# Side-chain swaps in a minibinder against barstar

The surface covered by the binder combined an acidic stretch, a hydrophobic patch and a histidine-bearing loop. It belonged to barstar, the inhibitor of the ribonuclease barnase, here from Micromonosporaceae. The binder was a helical miniprotein of 82 residues.

Target sequence: MADDEDLPVLVVDGAAFSDLEGFAREISKLIPYGGTWNGNLNDFDGLLRGKWGPFPEGGWVFRWVNSDLSRTALGYEATAVWREGLRRRCHPSHREGLEADIAAARRGEGETLFDMIVEMIRAHGAGGEEWEDNVVLELV

Starting binder sequence: MLKKSQIKELLHFARKVKYLIKLSSAEADIEIKEGLKEAIEKGVPPEVAEKYYKILFEIFFNRNLEKIDQVLEYLIKKYEKA

Structure prediction before any mutation:
Amino acid sequence: MADDEDLPVLVVDGAAFSDLEGFAREISKLIPYGGTWNGNLNDFDGLLRGKWGPFPEGGWVFRWVNSDLSRTALGYEATAVWREGLRRRCHPSHREGLEADIAAARRGEGETLFDMIVEMIRAHGAGGEEWEDNVVLELV
Amino acid sequence: MLKKSQIKELLHFARKVKYLIKLSSAEADIEIKEGLKEAIEKGVPPEVAEKYYKILFEIFFNRNLEKIDQVLEYLIKKYEKA
């Protein structure tokens, strides 16, 4: 058993959503005891650390099926729209940088929502800053 | 000499700030202050937590993702040695 660890598998299906709000609903299905996450990415890192309830101790597999659909759905257009929405609640010191980030996303450049979410998940597994959480990301 | 658990709390604090930069959050002043309080509550010595607060706020203000990654790398190495 690994030896490869029979870690619990938690599945997110990229065919089940088409935007960040939908992703948040799918992630919320994984939160123990009926917790919900509203899609605030600042809270996503804490969620992965178990802040809202105990994800499996000892580690688990984040299995993201149909992840290519998610890469498109959370791609540059979705990222630009999401960043444009930040304008109303942007820290004053960041206004110029946010506009640059919006423009980059509209050009198909920079980090997408998908990239950022993947980075957050990978931070909690091998090679990441929170490696002790032992989250194994599988993009299928 | 910080304990592993204290260094881990500083890692959480620094990662919080990394994502506040990416979100350009208007609430960053409050959230960074809350990160300071949490670090102290979880046992980080106040003088150390205050030092990181000042460093991390400056990094946020300047949107310096390279520097935040340097802080994270430093803390990981420190954790491994503790």

All structures and binding outcomes below were predicted by computer, and none was measured. Each mutant was made from, and compared with, the baseline, meaning the best design up to that point.

## Helix 1 and the loop that follows it

The S24I mutant ranked about level with the starting design, which remained the baseline. Binder Ser24, in the loop after helix 1, had formed a backbone hydrogen bond with target His91 and had also bonded to target His94. Isoleucine gave these up and lay against target Cys90, His94 and Leu98, so nonpolar contact may have offset the lost hydrogen bonds.

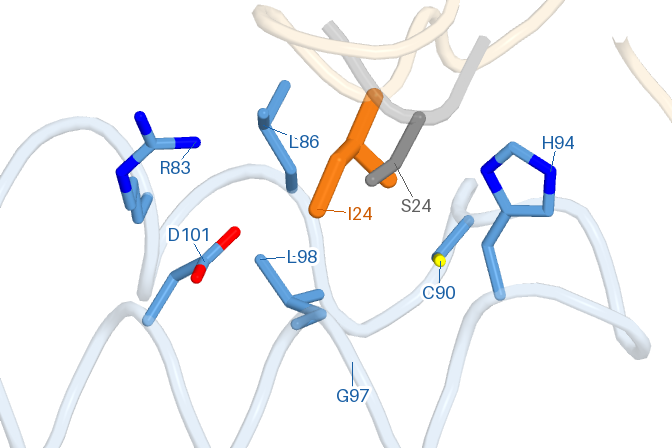
The S24I swap near target Cys90, His94 and Leu98, with the old side chain in gray, the new one in orange and target residues in blue. Only one of the repeated predictions is pictured each time, with dashes for its possible hydrogen bonds; the text goes by what most predictions agree on, which may be fewer bonds.

Together, K8A and R15W were expected to reduce affinity sharply. On binder helix 1, Lys8 had formed a salt bridge with target Glu132, and Arg15 with target Asp45, Glu129 and Glu130. The mutant could not be placed reliably on the target. Removing positive charge opposite this acidic stretch was a likely cause, although the swaps were not tested separately.

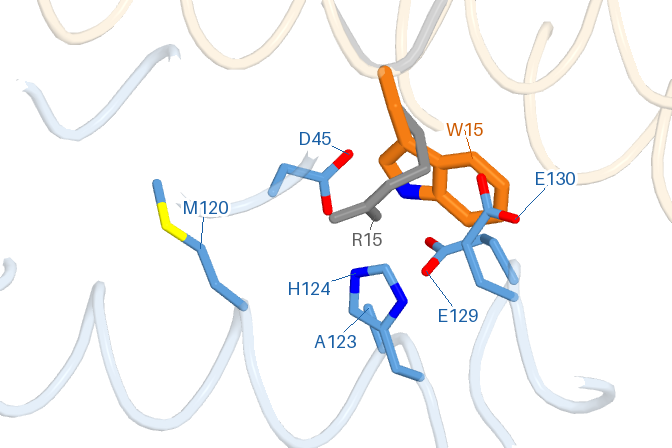
R15W, overlaid on the baseline pose, with target Asp45, Glu129 and Glu130.

The pairing of R15F with A26W ranked far lower than the baseline. Phenylalanine could not reproduce the salt bridges of binder Arg15, while tryptophan added bulk where the binder's loop residue Ala26 had fitted against target Arg89 and Cys90. No dependable binding mode emerged, and either swap could have been responsible.

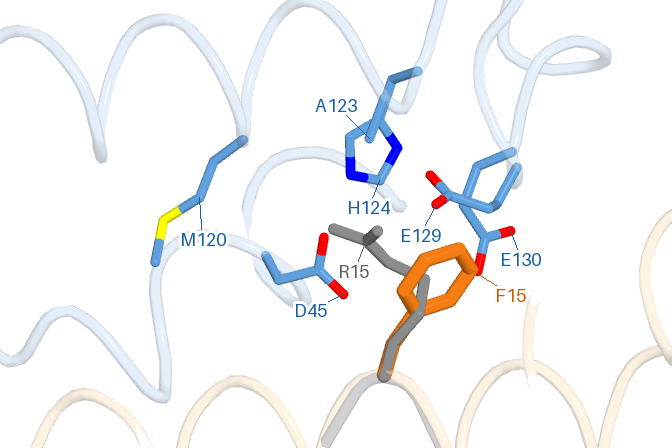
R15F, overlaid on the baseline pose, among target Asp45, Ala123, Glu129 and Glu130.

Y19D underperformed severely in silico. The ring of binder Tyr19, on helix 1, had rested against target Asp45 and Met120, and without it the arrangement of the complex was uncertain. Aspartate probably both removed useful packing surface and brought a negative charge close to a target carboxylate.

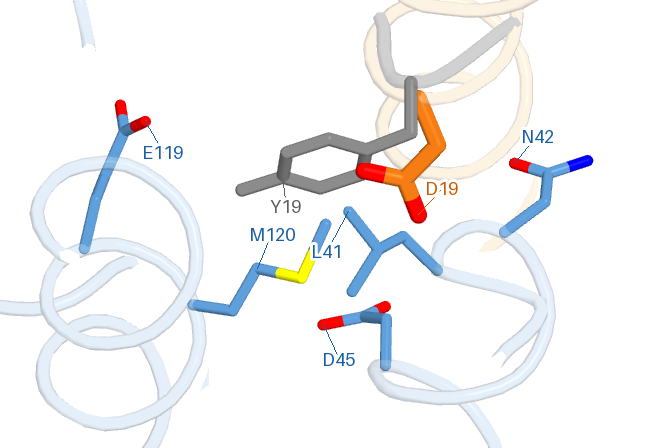
Y19D, superimposed on the baseline pose, with target Asp45, Glu119 and Met120.

A mutant carrying K18S and I76L ranked much lower. Binder Lys18, on helix 1, had paired with target Glu119, and binder Ile76, on helix 4, had touched target Glu129. The mutant gave no trustworthy complex. Losing a charge was chemically the larger change, but the leucine could also have contributed.

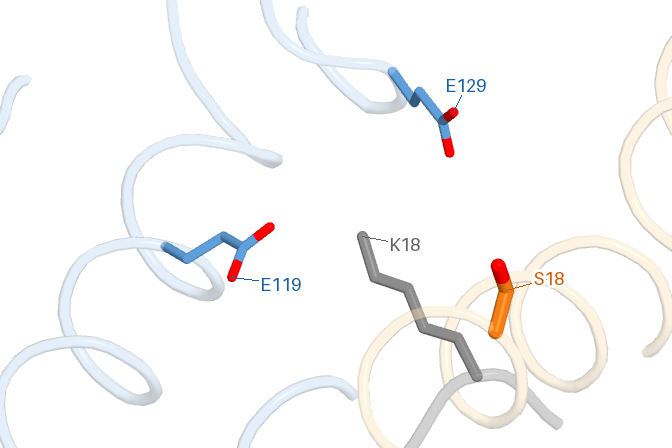
The K18S swap beside target Glu119 and Glu129.

For K16F, a large drop in affinity was predicted. Binder Lys16, on helix 1, had made no persistent contact with the target, yet the mutant lacked a well-defined bound position. The contacts did not explain this result.

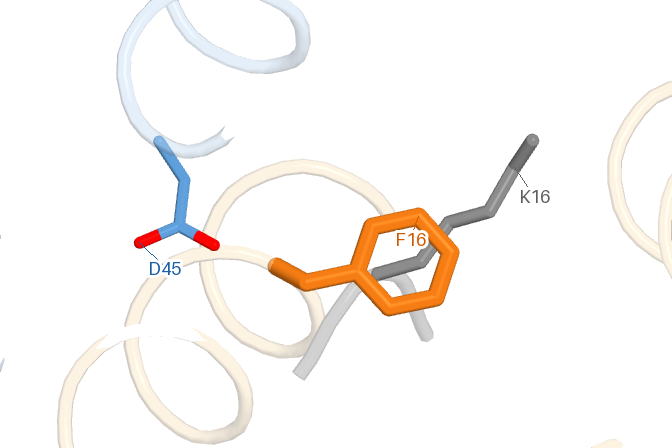
K16F, superimposed on the baseline pose, near target Asp45.

The I21Y swap ranked far below the baseline. Binder Ile21, late in helix 1, had packed against target His94, which the tyrosine only grazed. Farther away, binder Arg15 and Leu72 lost their packing against target Glu130 and Glu129, respectively, suggesting that the larger ring shifted how the binder sat.

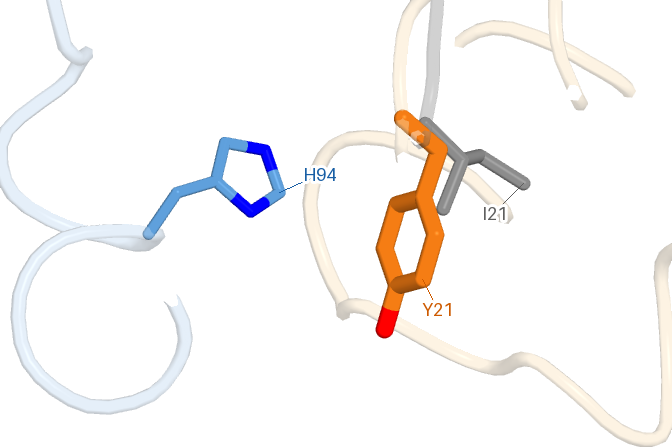
The I21Y swap next to target His94.

## Around the target's histidine loop and acidic edge

R63L was expected to reduce affinity greatly. From the loop after binder helix 3, Arg63 had hydrogen-bonded to target His94, lain against target His94 and Gly97, and formed a salt bridge with target Asp101. Leucine offered neither the reach nor the polar tip, which may explain why no reliable complex was obtained.

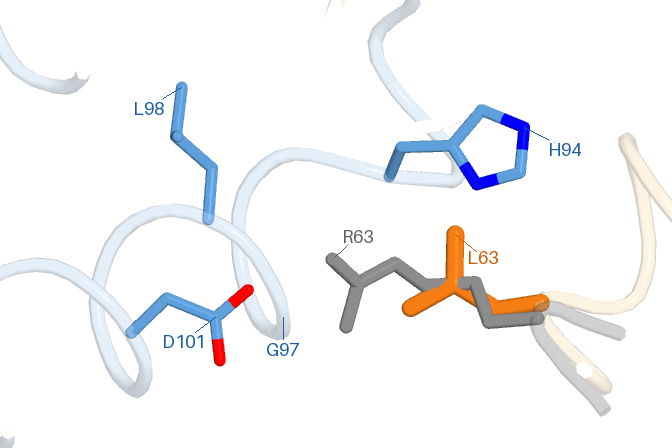
The R63L swap with target His94, Gly97 and Asp101.

S24G outperformed the starting design in silico and became the baseline. Binder residue 24 released target His91 and His94, and its backbone bonded to target Asn42 instead. Binder Leu23 also gained contact with target Met120, and binder Lys8 a salt bridge with target Glu130. The backbone freedom of glycine may have let the loop settle more favorably.

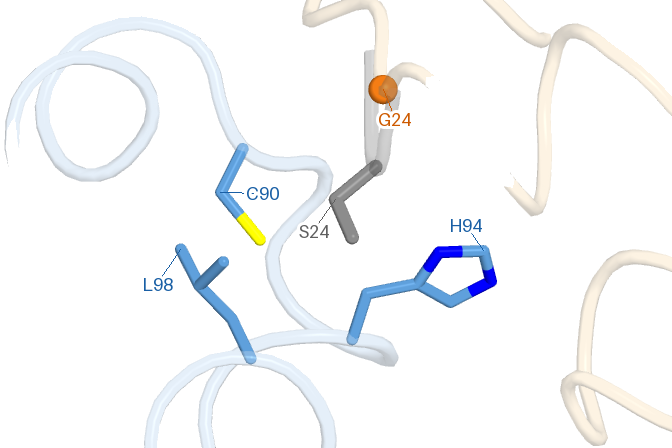
The S24G swap near target Cys90, His94 and Leu98.

Y79L left the ranking essentially unchanged and was not kept. Binder Tyr79, on helix 4, had touched and hydrogen-bonded to target Glu132, whereas leucine found no lasting partner. The tyrosine's contacts therefore appeared dispensable.

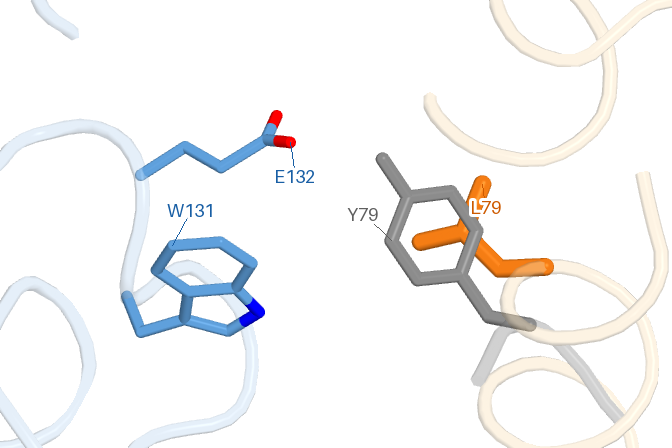
The Y79L swap beside target Trp131 and Glu132.

F61K was expected to enhance affinity, and it joined S24G in the baseline. On binder helix 3, Phe61 had leaned on target Ser93. Lysine packed against target His91 and made a backbone hydrogen bond to target Ser93, while binder Tyr19 exchanged contact with target Asp45 for packing and a hydrogen bond with target Glu119. The lysine formed no salt bridge, so the gain may have reflected an adjusted fit more than charge pairing.

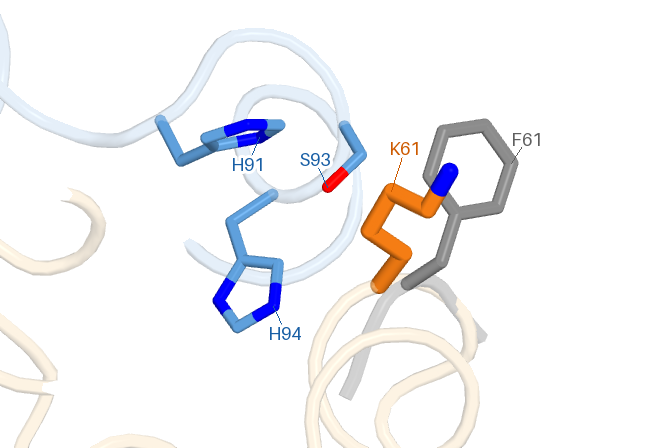
The F61K swap with target His91, Ser93 and His94.

## The contact faces of helices 1, 3 and 4

The K16S mutant performed on a par with the baseline in silico and was set aside. Neither lysine nor serine at this helix 1 position held a steady contact with the target. The earlier K16F result thus probably arose from introducing phenylalanine more than from removing lysine, although the baselines differed.

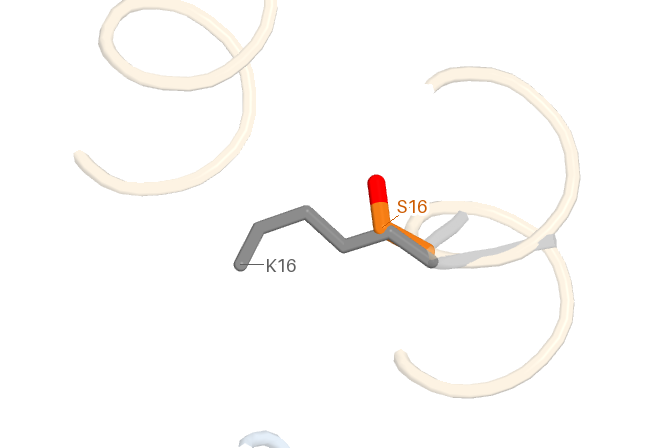
The K16S swap, with no target residue close enough to be drawn.

With F60L, the design ranked far lower. Binder Phe60, on helix 3, had lain against target His91 and His94 and bonded to the latter through its backbone. Leucine maintained none of this. Hydrophobicity alone seemed insufficient, perhaps because a flat aromatic ring fitted the histidines better than a branched chain.

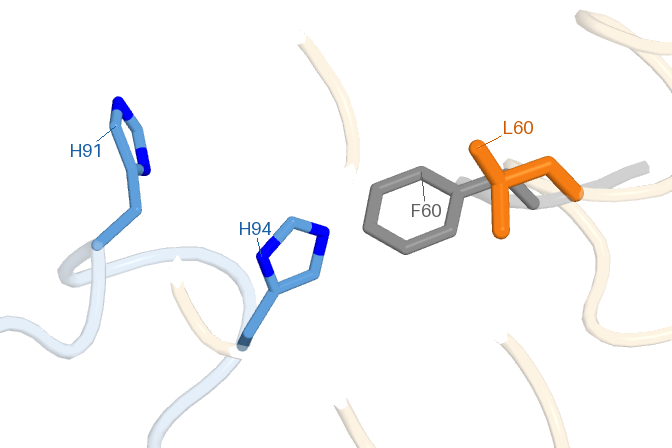
The F60L swap facing target His91 and His94.

Y79R made little difference to predicted affinity and was not carried forward. In place of the tyrosine's contacts with target Glu132, arginine bonded to the backbone of target Glu129 and paired with target Glu130. Binder Arg15 meanwhile lost its salt bridge with target Glu129, so gains and losses may have cancelled.

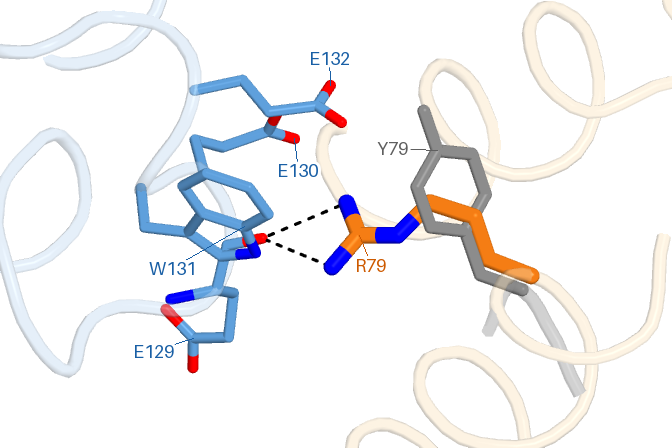
The Y79R swap with target Glu129, Glu130 and Glu132.

## The loop after helix 1 and the surrounding helices

G24A ranked lower than the baseline, and glycine was retained. Alanine returned to contacts resembling those of the original serine, with a backbone bond to target His91 and packing against target His94. The glycine's bond to target Asn42 disappeared, as did the contact of binder Leu20 with that residue. Even a methyl group apparently sufficed to favor the earlier loop arrangement.

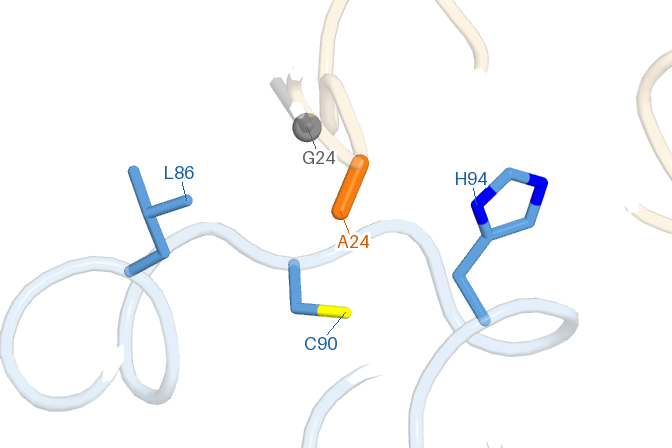
The G24A swap near target Leu86, Cys90 and His94.

Combining H12K with F60T gave a mutant that underperformed heavily in silico. Binder His12, on helix 1, had packed against target Arg49, but lysine scarcely met it, and threonine at binder position 60 only brushed target His94. Salt bridges from binder Arg15 and Lys18 were also lost. Given the F60L result, removing the aromatic ring could have been enough, although the effect of H12K remained unresolved.

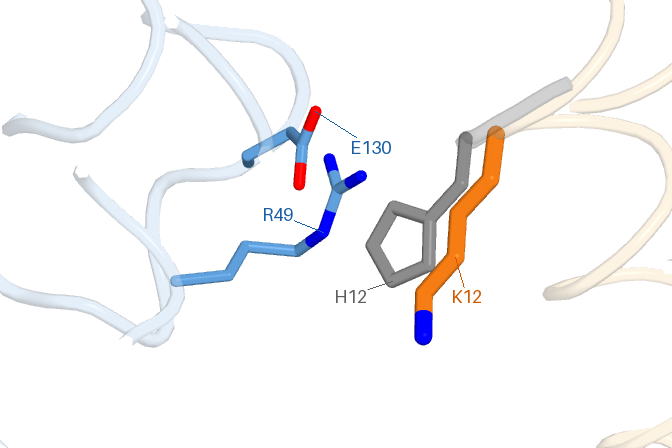
The H12K swap with target Arg49 and Glu130.

G24N and Y79K together ranked higher, and both entered the baseline. Where glycine had bonded to target Asn42, binder Asn24 hydrogen-bonded to target Arg83, His94 and Asp101 and touched target Leu98. An amide can both donate and accept hydrogen bonds, which plausibly suited these mixed partners. Binder Lys79 replaced the tyrosine's contacts with a salt bridge to target Glu132. Neither swap was tested alone, so the gain belonged to the pair.

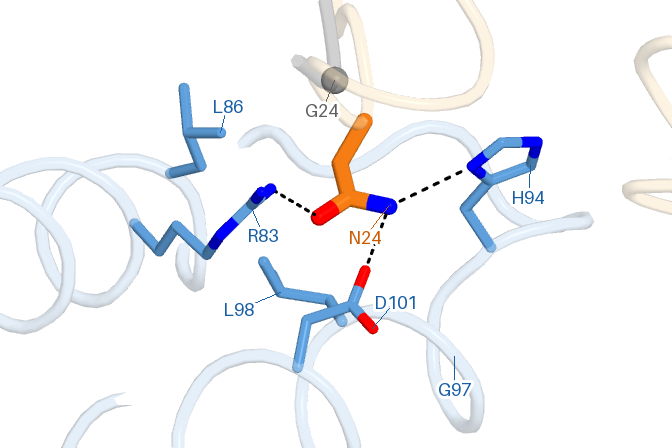
The G24N swap among target Arg83, His94, Leu98 and Asp101.

A26L was expected to reduce affinity and was not adopted. Binder Ala26 had rested against target Arg89, and leucine extended this contact to target Cys90. However, binder Asn24 lost its hydrogen bond to target Arg83, suggesting that the added bulk disturbed the neighboring part of the loop.

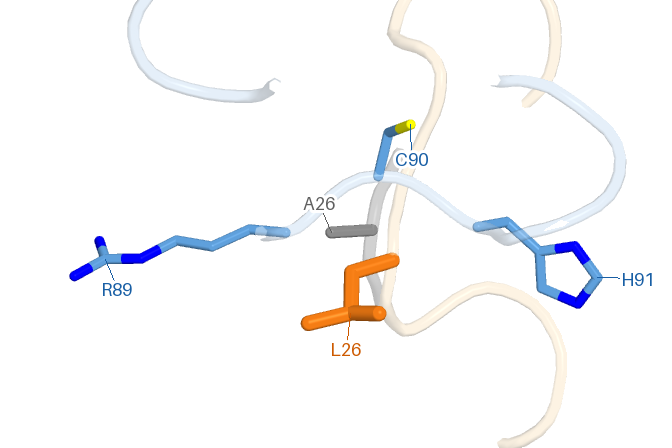
The A26L swap beside target Arg89, Cys90 and His91.

## The interface as a whole

The best design differed from the start by S24N, F61K and Y79K. It ranked far higher than the starting binder, and its interface was predicted with confidence.

Final binder sequence: MLKKSQIKELLHFARKVKYLIKLNSAEADIEIKEGLKEAIEKGVPPEVAEKYYKILFEIFKNRNLEKIDQVLEYLIKKKEKA

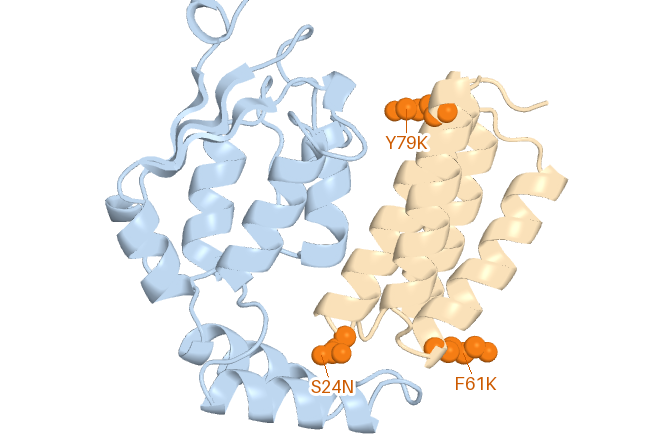
The whole final complex, with the target in pale blue, the binder in pale orange and the side chains that differ from the start as orange spheres.

Along binder helix 1, the predictions favored positive charge facing the target's carboxylates. Binder Arg15 met target Asp45 and Glu130, and binder Lys18 and Lys22 met target Glu119, although positions 15 and 18 were changed only in double mutants and position 22 was never varied. The hydrophobic patch was covered by binder Tyr19, against target Met120, and by the untested binder Leu23, against target Leu41, Trp82 and Met116.

Around the target's histidine loop, the favored binder had an aromatic ring at position 60, isoleucine at 21, a small residue at 26, and an arginine at 63 able to reach target Asp101. Lysine was preferred to phenylalanine at 61. Binder position 24 did well with glycine, and better with asparagine when accompanied by lysine at 79, a position that also tolerated leucine and arginine. The predictions argued against an acidic residue at binder position 19, bulky replacements at 16, 21 or 26, and removal of either the ring at 60 or the basic side chains that paired with the target's acids.